Client: The target is a DNA-binding Xre family transcriptional regulator from an unclassified Paenibacillus.

Target sequence: MLVWMLRQVMASRGIWSGAALARLLKEKAGYSLSAPSISALLSGQPRQMKAETLDALCTALECTPNDLWVFTPDSHIAEGGN

Starting antibody Fv: VH: QVQLQESGPGLVKPSETLSLTCTVSGGSVSSDKYLWGWIRQPPGKGLEWIGSIGSEGFGLYNPSLKSRVTISVDTSKNQFSLKMNSMTAADTAVYYCARLQLYRIRFGRLRFSIYFDYWGQGTLVTVSS VL: QSALTQPPSVSGAPGQRVAISCTGSSANIRDGNAVHWYQQLPRTAPKLLIYGSNKRPSGVPDRFSGSQSGTSASLVITGLQPEDEADYFCQSLLFFLLLQVFGTGTKVTVL

Predicted starting complex, target first:
């Protein structure tokens, strides 16, 4: 199972808002996302993503794609989650 | 130093909405270092986390309560609030507000925990007809 | 689900050592998580006692200590005092769900 970890990565960098993420994307990656697009990324796992969006997130948050999309075996998630 | 105080009604009728406010002094709800949260405790029972929120609406919610709960921040009054819809007798509890602090895991990549470093005194909410 | 299990009660005479266990799963305690502890004196709010598994905030006596091993954590009170009679709760974060989980609670009775 893939687990979307954007909120955890943001929190680990001291980023607690969509507005702060939008500013960081522009400042560090030169990448602009609309407020609705930011809100969608924070509210749930995306079904798909452009490579350039993933690249900008990793650049801005100083992380790797594996930090944002963690593959975890279903037995581990089921034991810890619900 | 930081102090939290719950306020709101002590009695709520079944099916109505609970509305509680937490007033923060000695600190700021708009700080980007902390989350602000709500916890409840039924009389004689354990603690249940309801949810938490950052200064600009970065909210985390207990999945079992999420459909009924809204947490919001009023930076102008240095307050954060809890609304819980469709109250029942099972929701009778002492409700606490608290400040949440990040604990970084030194040997884990981008790993952390979160703990509750300051608590309000609590307010009893009874759901009764 | 994902409960942190504690004994319902433990007891000891003044001056004795008591230990409170907090048992979880690899997702609760070992998966990059720390365990935190709270003391709740009768008719009062919980108060942070231990954070980061073994760290004491200012004002907490050194007779309180915490540890973590495997999927379990432990709170130890040495030199038990009458004022230590309280409920004690462990707590952790389910990191993959950002879900706060409290233990079932332990009542400490001083004989």
């Amino acid at each position: 199972m893939l687990v979307w970890m954007l909120r955890q990565v943001m929190a680990s960098r001291g980023i607690w808002s969509g507005a702060a993420l939008a500013r960081l994307l522009k400042e560090k990656a030169g990448y602009s996302l609309s407020a609705p697009s930011i809100s969608a990324l924070l509210s749930g796992q995306p079904r798909q993503m452009k490579a350039e969006t993933l690249d900008a997130l990793c650049t801005a948050l100083e992380c790797t794609p594996n930090d944002l999309w963690v593959f975890t075996p279903d037995s581990h998630i089921a034991e810890g989650g619900n | 130093q930081v102090q939290l105080q719950e306020s709101g009604p002590g009695l709520v009728k079944p099916s109505e909405t609970l509305s509680l406010t937490c007033t923060v002094s000695g600190g700021s709800v708009s700080s980007d270092k902390y989350l602000w949260g709500w916890i409840r405790q039924p009389p004689g029972k354990g603690l249940e986390w309801i949810g938490s929120i950052g200064s600009e609406g970065f909210g985390l919610y207990n999945p079992s309560l999420k459909s009924r709960v809204t947490i919001s921040v009023d930076t102008s009054k240095n307050q954060f609030s809890l609304k819980m819809n469709s109250m029942t007798a099972a929701d009778t509890a002492v409700y606490y507000c608290a400040r949440l602090q990040l604990y970084r895991i030194r040997f884990g990549r981008l790993r952390f925990s979160i703990y509750f470093d300051y608590w309000g005194q609590g307010t009893l909410v009874t759901v009764s007809s | 689900q994902s409960a942190l299990t504690q004994p319902p009660s433990v007891s000891g005479a003044p001056g004795q050592r008591v230990a409170i266990s907090c048992t979880g799963s690899s997702a609760n305690i070992r998966d990059g998580n720390a365990v935190h502890w709270y003391q709740q004196l009768p008719r009062t709010a919980p108060k942070l006692l231990i954070y980061g598994s073994n760290k004491r905030p200012s004002g907490v006596p050194d007779r309180f200590s915490g540890s973590q091993s495997g999927t379990s954590a432990s709170l130890v009170i040495t030199g038990l005092q009458p004022e230590d009679e309280a409920d004690y709760f462990c707590q952790s974060l389910l990191f993959f769900l950002l879900l706060q989980v409290f233990g079932t609670g332990t009542k400490v009775t001083v004989l």

Consultant: Every structure and binding effect here is computed, and none is measured.

Client: Numbering each chain sequentially, the first step is heavy F112D with light S26G. F112, in CDR-H3, rests against target Q8, A11 and S12, while S26 only grazes target H76 and E79. What's the predicted effect on binding?

Consultant: Negative. The variant has no reliable placement on the target, so the starting design remains the parent. Trading an aromatic ring for a short, charged group probably spoils the fit against that helix, though the light substitution could contribute.

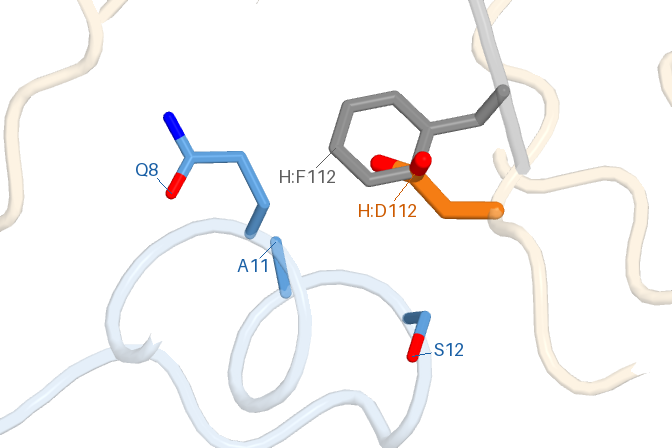
Heavy F112D beside target Q8, A11 and S12, with the old side chain gray, the new one orange and target residues blue. In every panel, a dashed line is a polar contact in that particular model; the text counts only contacts that most of the models share.

Client: Next are heavy G108I, heavy I114L and light F95R. Neither heavy residue has a steady contact. F95 lies against target M5 and Q8 and makes a backbone hydrogen bond to Q8. Better binder, worse binder, or equivalent?

Consultant: A better binder, as predicted, and the new parent. L114 now meets target W16, and light F96 reaches target V3. I108 makes no steady contact, R95 only brushes Q8, and heavy R104 and F112 lose some packing. Covering the tryptophan may help, but no single substitution can take the credit.

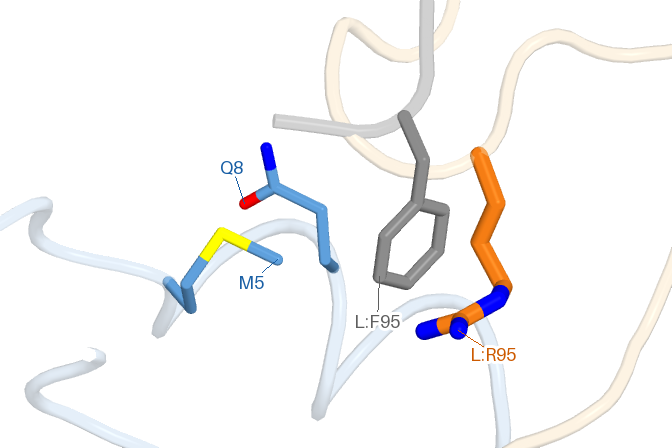
Light F95R with target M5 and Q8.

Client: Heavy F58, in CDR-H2, sits against target R7, M10 and W16. Does F58G strengthen or weaken the complex?

Consultant: It is predicted to strengthen it, so it carries forward. Glycine scarcely touches the target, but heavy E56 trades its contact with target S17 for a salt bridge to R23. Heavy L110 gains contact with target S12, and light R95 makes a backbone hydrogen bond to Q8. Removing the ring may let the loops settle more favorably.

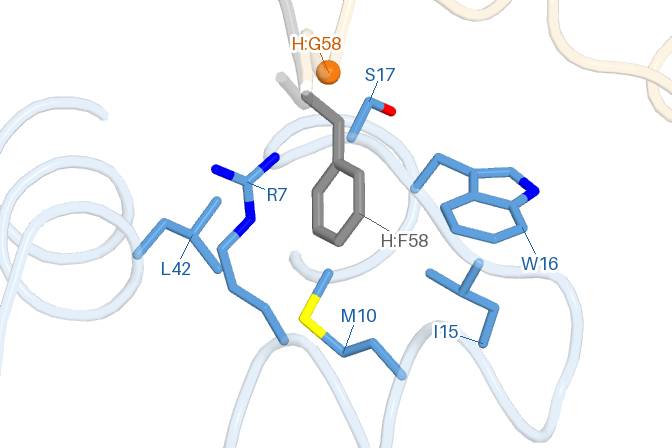
Heavy F58G near target R7, M10, W16 and S17.

Client: What about heavy L35W, R104Q and L110S together? L35 touches target W16, R104 hydrogen-bonds to the backbone of target S12, and L110 contacts target V9, S12 and D67.

Consultant: The predicted effect is strongly negative, and the parent stays. No dependable bound arrangement emerges. Added bulk by W16, a shorter hydrogen-bond donor and the loss of a hydrophobic side chain could each be responsible.

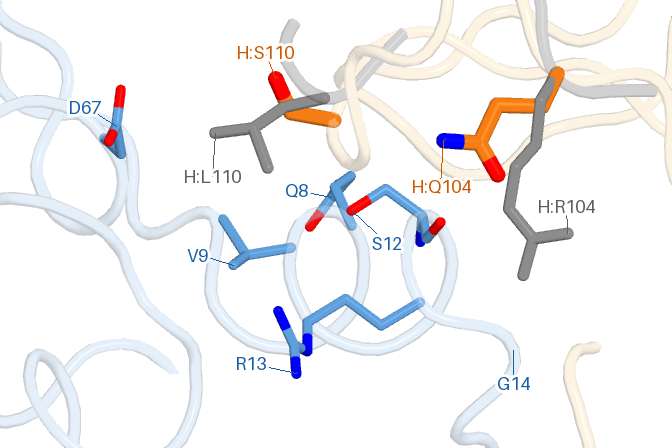
Heavy L110S and R104Q, laid onto the parent's pose, near target V9, S12, R13 and D67.

Client: Heavy G58 makes only glancing contact with target R7, W16 and S17. How would you evaluate G58W?

Consultant: As a worse binder in the prediction, so glycine stays. Tryptophan spreads across target R7, M10, I15 and W16, but heavy L110 loses S12 and light R95 loses its bond to Q8. Both aromatics at 58 trail glycine, which suggests that bulk here gains local contact at the expense of the wider fit.

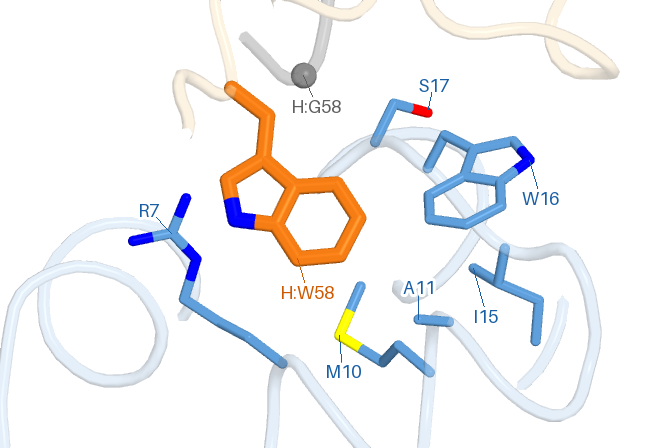
Heavy G58W among target R7, M10, I15 and W16.

Client: Now heavy R104K with light R95P and L97S. R104 bonds to the backbone of target S12, R95 bonds through its backbone to target Q8, and L97 skims Q8. Is the complex stronger or weaker?

Consultant: Weaker, by prediction, and the parent is unchanged. S97 gains hydrogen bonds to target E79, but K104 and P95 keep only faint contacts. Lysine retains the charge without arginine's broad hydrogen-bonding group, and proline restricts the backbone. Either loss might outweigh the new bonds.

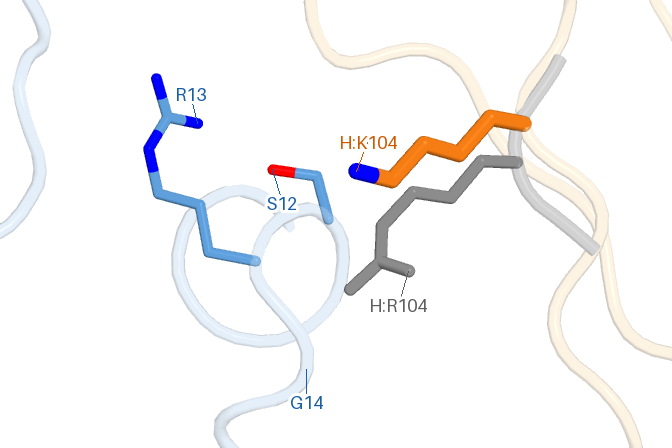
Heavy R104K next to target S12, R13 and G14.

Client: Heavy E56 forms the salt bridge with target R23. What's the effect of E56I?

Consultant: Sharply negative in the prediction, so glutamate stays. Isoleucine hardly reaches S17 or R23, and the contacts from heavy L110 to S12 and light R95 to Q8 also go. A hydrocarbon cannot pair with arginine's charge, so the bridge is probably an important anchor.

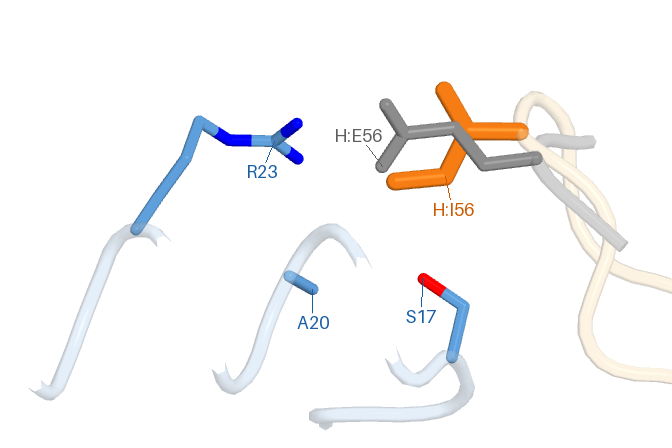
Heavy E56I facing target S17, A20 and R23.

Client: Heavy L110 nestles against target V9, S12 and D67. Is L110Y better, worse or equivalent?

Consultant: It is predicted to be a far worse binder and is dropped. Tyrosine contacts target V9, C63 and D67, and hydrogen-bonds to D67 and the backbone of E62, so the contacts alone don't explain the result. The site may suit a compact aliphatic group better than a long ring with a polar tip.

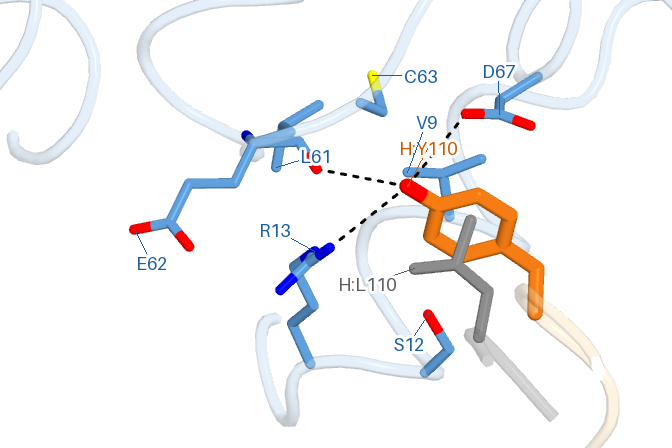
Heavy L110Y near target V9, S12, E62, C63 and D67.

Client: Take heavy F112Q with light L97E. F112 lies along target Q8, A11 and S12, and L97 is just within reach of Q8. Do they strengthen or weaken the complex?

Consultant: They are predicted to weaken it greatly, leaving no trustworthy pose, so the parent holds. Both polar replacements of F112 end this way, which suggests the helix needs a hydrophobic partner here, although each comes with a second substitution.

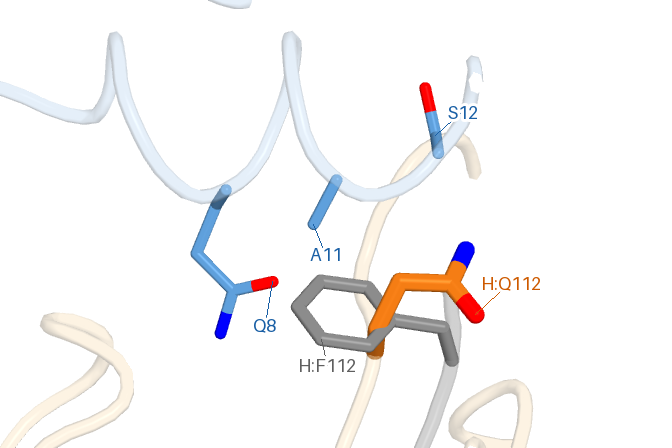
Heavy F112Q beside target Q8, A11 and S12.

Client: Then heavy L35A, heavy G59F and light L97V. L35 leans on target W16, G59 makes a backbone hydrogen bond to target R7, and L97 grazes Q8. The effect?

Consultant: Negative, as modelled, so none is kept. A35 still meets W16, V97 still grazes Q8, and F59 keeps the bond while adding contact with R7, M10 and W16. But the pose shifts. Heavy D32 pairs with target R23 and heavy E56 bonds to the backbone of A19, while heavy R109 loses its salt bridge to D67, and heavy L110 and light R95 lose contacts too. The gains on one side apparently fail to cover the losses on the other.

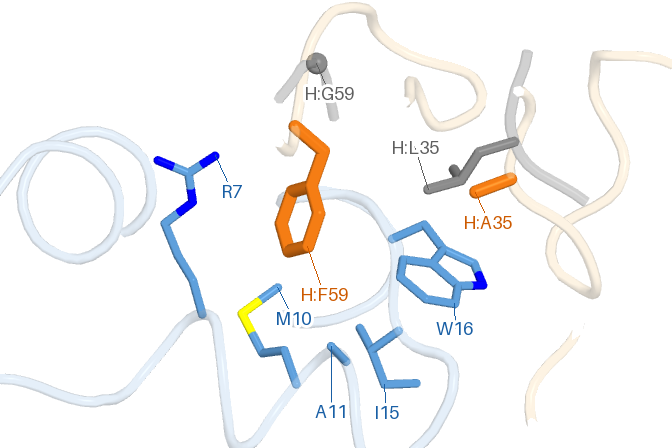
Heavy G59F and L35A around target R7, M10 and W16.

Client: Evaluate heavy E56Y with light F96M and L98K. E56 pairs with target R23. F96 touches target M5 and bonds through its backbone to Q8, and L98 lies against target R7 and Q8.

Consultant: A much worse binder by prediction, with no credible docking, so the parent stands. Losing the acid at 56 fits the isoleucine result, and lysine beside R7 may add charge repulsion. Their shares can't be separated from that of F96M.

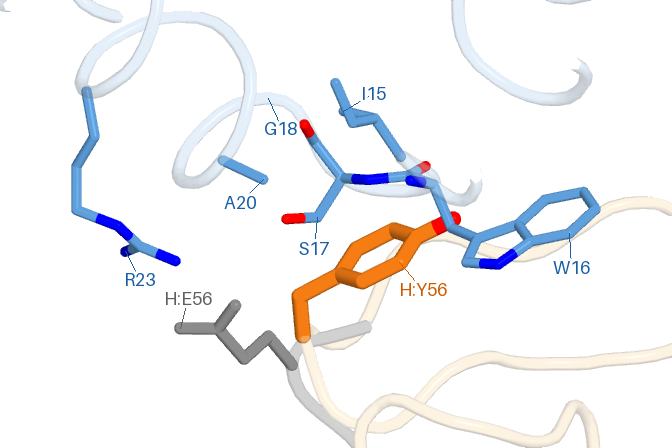
Heavy E56Y, laid onto the parent's pose, near target S17, A20 and R23.

Client: Heavy G59 has its backbone bond to target R7, and heavy R111 has no steady contact. Do G59D and R111G strengthen or weaken the complex?

Consultant: They strengthen the modelled complex, and this becomes the parent. D59 keeps the bond and G111 makes no steady contact, while heavy L110 loses S12 and light R95 loses its bond to Q8. Contacts don't account for the gain. Making the binder less positive near an arginine-bearing surface might.

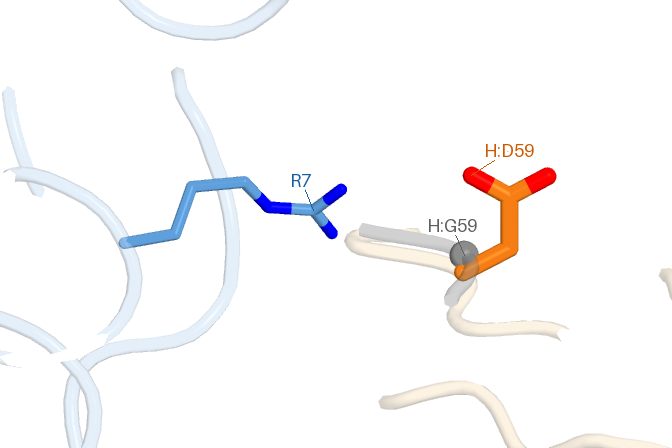
Heavy G59D with target R7.

Client: Light L98, in CDR-L3, rests on target R7 and Q8. What does L98H do to binding?

Consultant: The predicted effect is strongly negative, so leucine stays. Histidine only brushes Q8, and heavy L60 loses its contact with target W16, although heavy L102, heavy L110 and light F96 gain contacts. Leucine probably fits the hydrocarbon stems of R7 and Q8 better than a polar ring does.

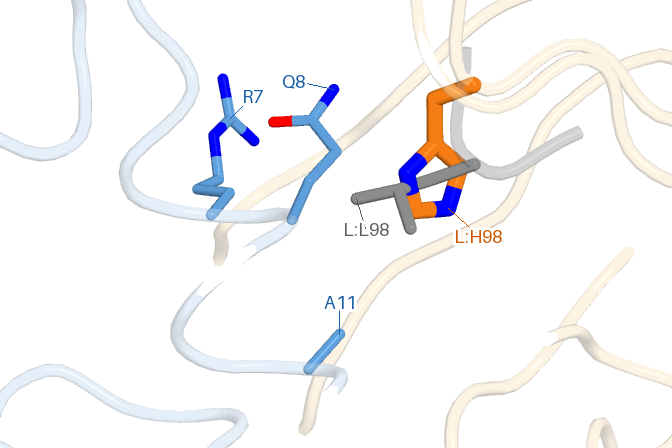
Light L98H near target R7, Q8 and A11.

Client: How about heavy L60E with light L98N? L60 sits against target W16, and L98 against R7 and Q8.

Consultant: A far worse binder is predicted, and the parent is retained. E60 leaves W16 for a salt bridge with R7, and N98 touches only Q8. Heavy D32, L102 and F112 pick up contacts, yet these gains don't seem to repay the loss of two leucines. That agrees with L98H, though it leaves the effect of L60E alone unknown.

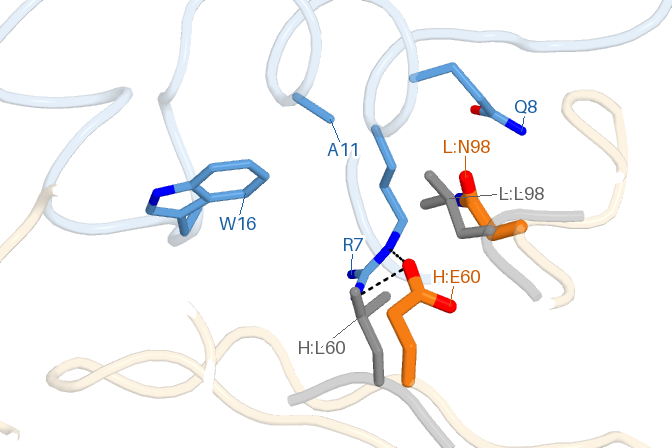
Light L98N and heavy L60E with target R7, Q8 and W16.

Client: Heavy D59 bonds through its backbone to target R7. Does D59A strengthen or weaken the complex?

Consultant: It weakens it in the prediction, so aspartate stays. Alanine loses the bond and barely reaches R7. Glycine and phenylalanine also make that bond, so it doesn't require an acid. Aspartate may help through loop shape or general attraction to the arginine.

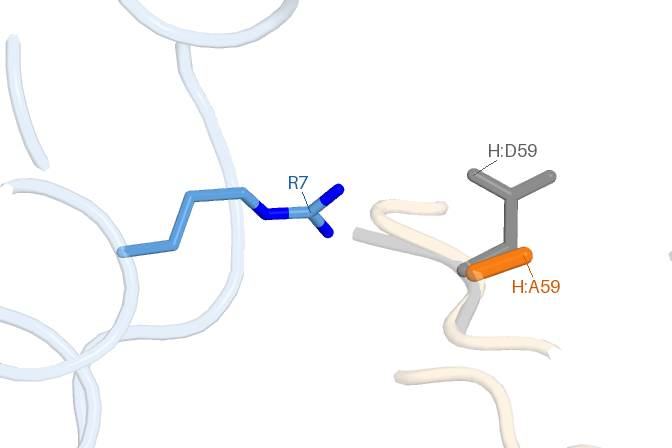
Heavy D59A beside target R7.

Client: Consider heavy R104Y and R109T with light R95N. R104 bonds to the backbone of target S12 and lies against R13, R109 pairs with target D67, and R95 only skims Q8. The effect?

Consultant: Negative, and heavily so in the prediction. All three new residues make only marginal contact, while heavy L60 loses W16 and heavy L110 loses D67. Removing the hydrogen bond and salt bridge together probably loosens CDR-H3, though no substitution is isolated.

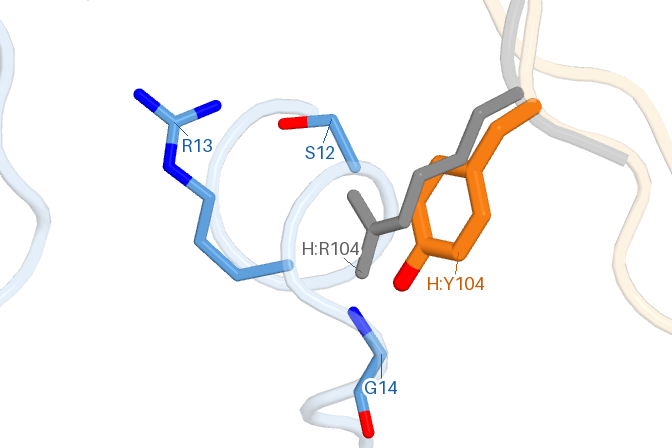
Heavy R104Y near target S12, R13 and G14.

Client: Which design comes out best overall?

Consultant: The current parent, carrying heavy F58G, G59D, G108I, R111G and I114L, plus light F95R. It is predicted to bind far better than the start, with moderate confidence in the interface.

Final sequence: VH: QVQLQESGPGLVKPSETLSLTCTVSGGSVSSDKYLWGWIRQPPGKGLEWIGSIGSEGGDLYNPSLKSRVTISVDTSKNQFSLKMNSMTAADTAVYYCARLQLYRIRFIRLGFSLYFDYWGQGTLVTVSS VL: QSALTQPPSVSGAPGQRVAISCTGSSANIRDGNAVHWYQQLPRTAPKLLIYGSNKRPSGVPDRFSGSQSGTSASLVITGLQPEDEADYFCQSLLRFLLLQVFGTGTKVTVL

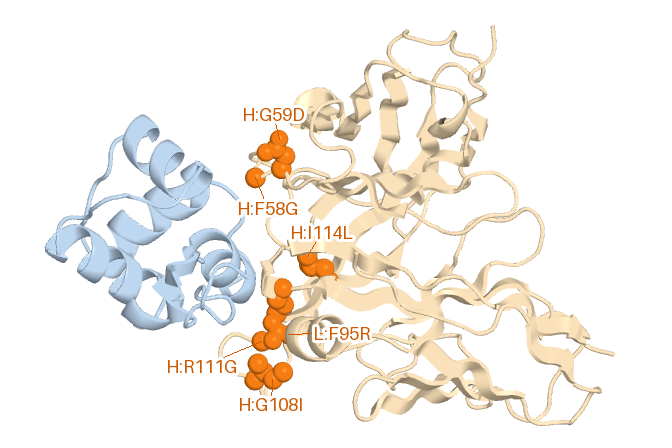
The whole final complex, with the target pale blue, the binder pale orange and side chains that differ from the start as orange spheres.

Client: So what does this target want from a binder?

Consultant: The predictions favor hydrophobic cover for the helix running from target R7 to R13 and for nearby W16, flanked by charge pairs. The clearest evidence, from single substitutions, supports leucine at light 98 against R7 and Q8, leucine at heavy 110 against V9 and D67, glutamate at heavy 56 facing R23, glycine at heavy 58, and aspartate over alanine at heavy 59.

With less direct evidence, they favor heavy F112 against A11 and S12, heavy leucines 35, 60 and 114 around W16, and light F96 by M5 and Q8. Arginines appear useful at heavy 104, for the S12 backbone, and heavy 109, for D67.

They argue against aromatic bulk at heavy 58, tyrosine at heavy 110, polar residues at heavy 112 or light 98, and removing the acid at heavy 56. Extra contacts alone are a poor guide, since several variants gain them and are still predicted to bind worse.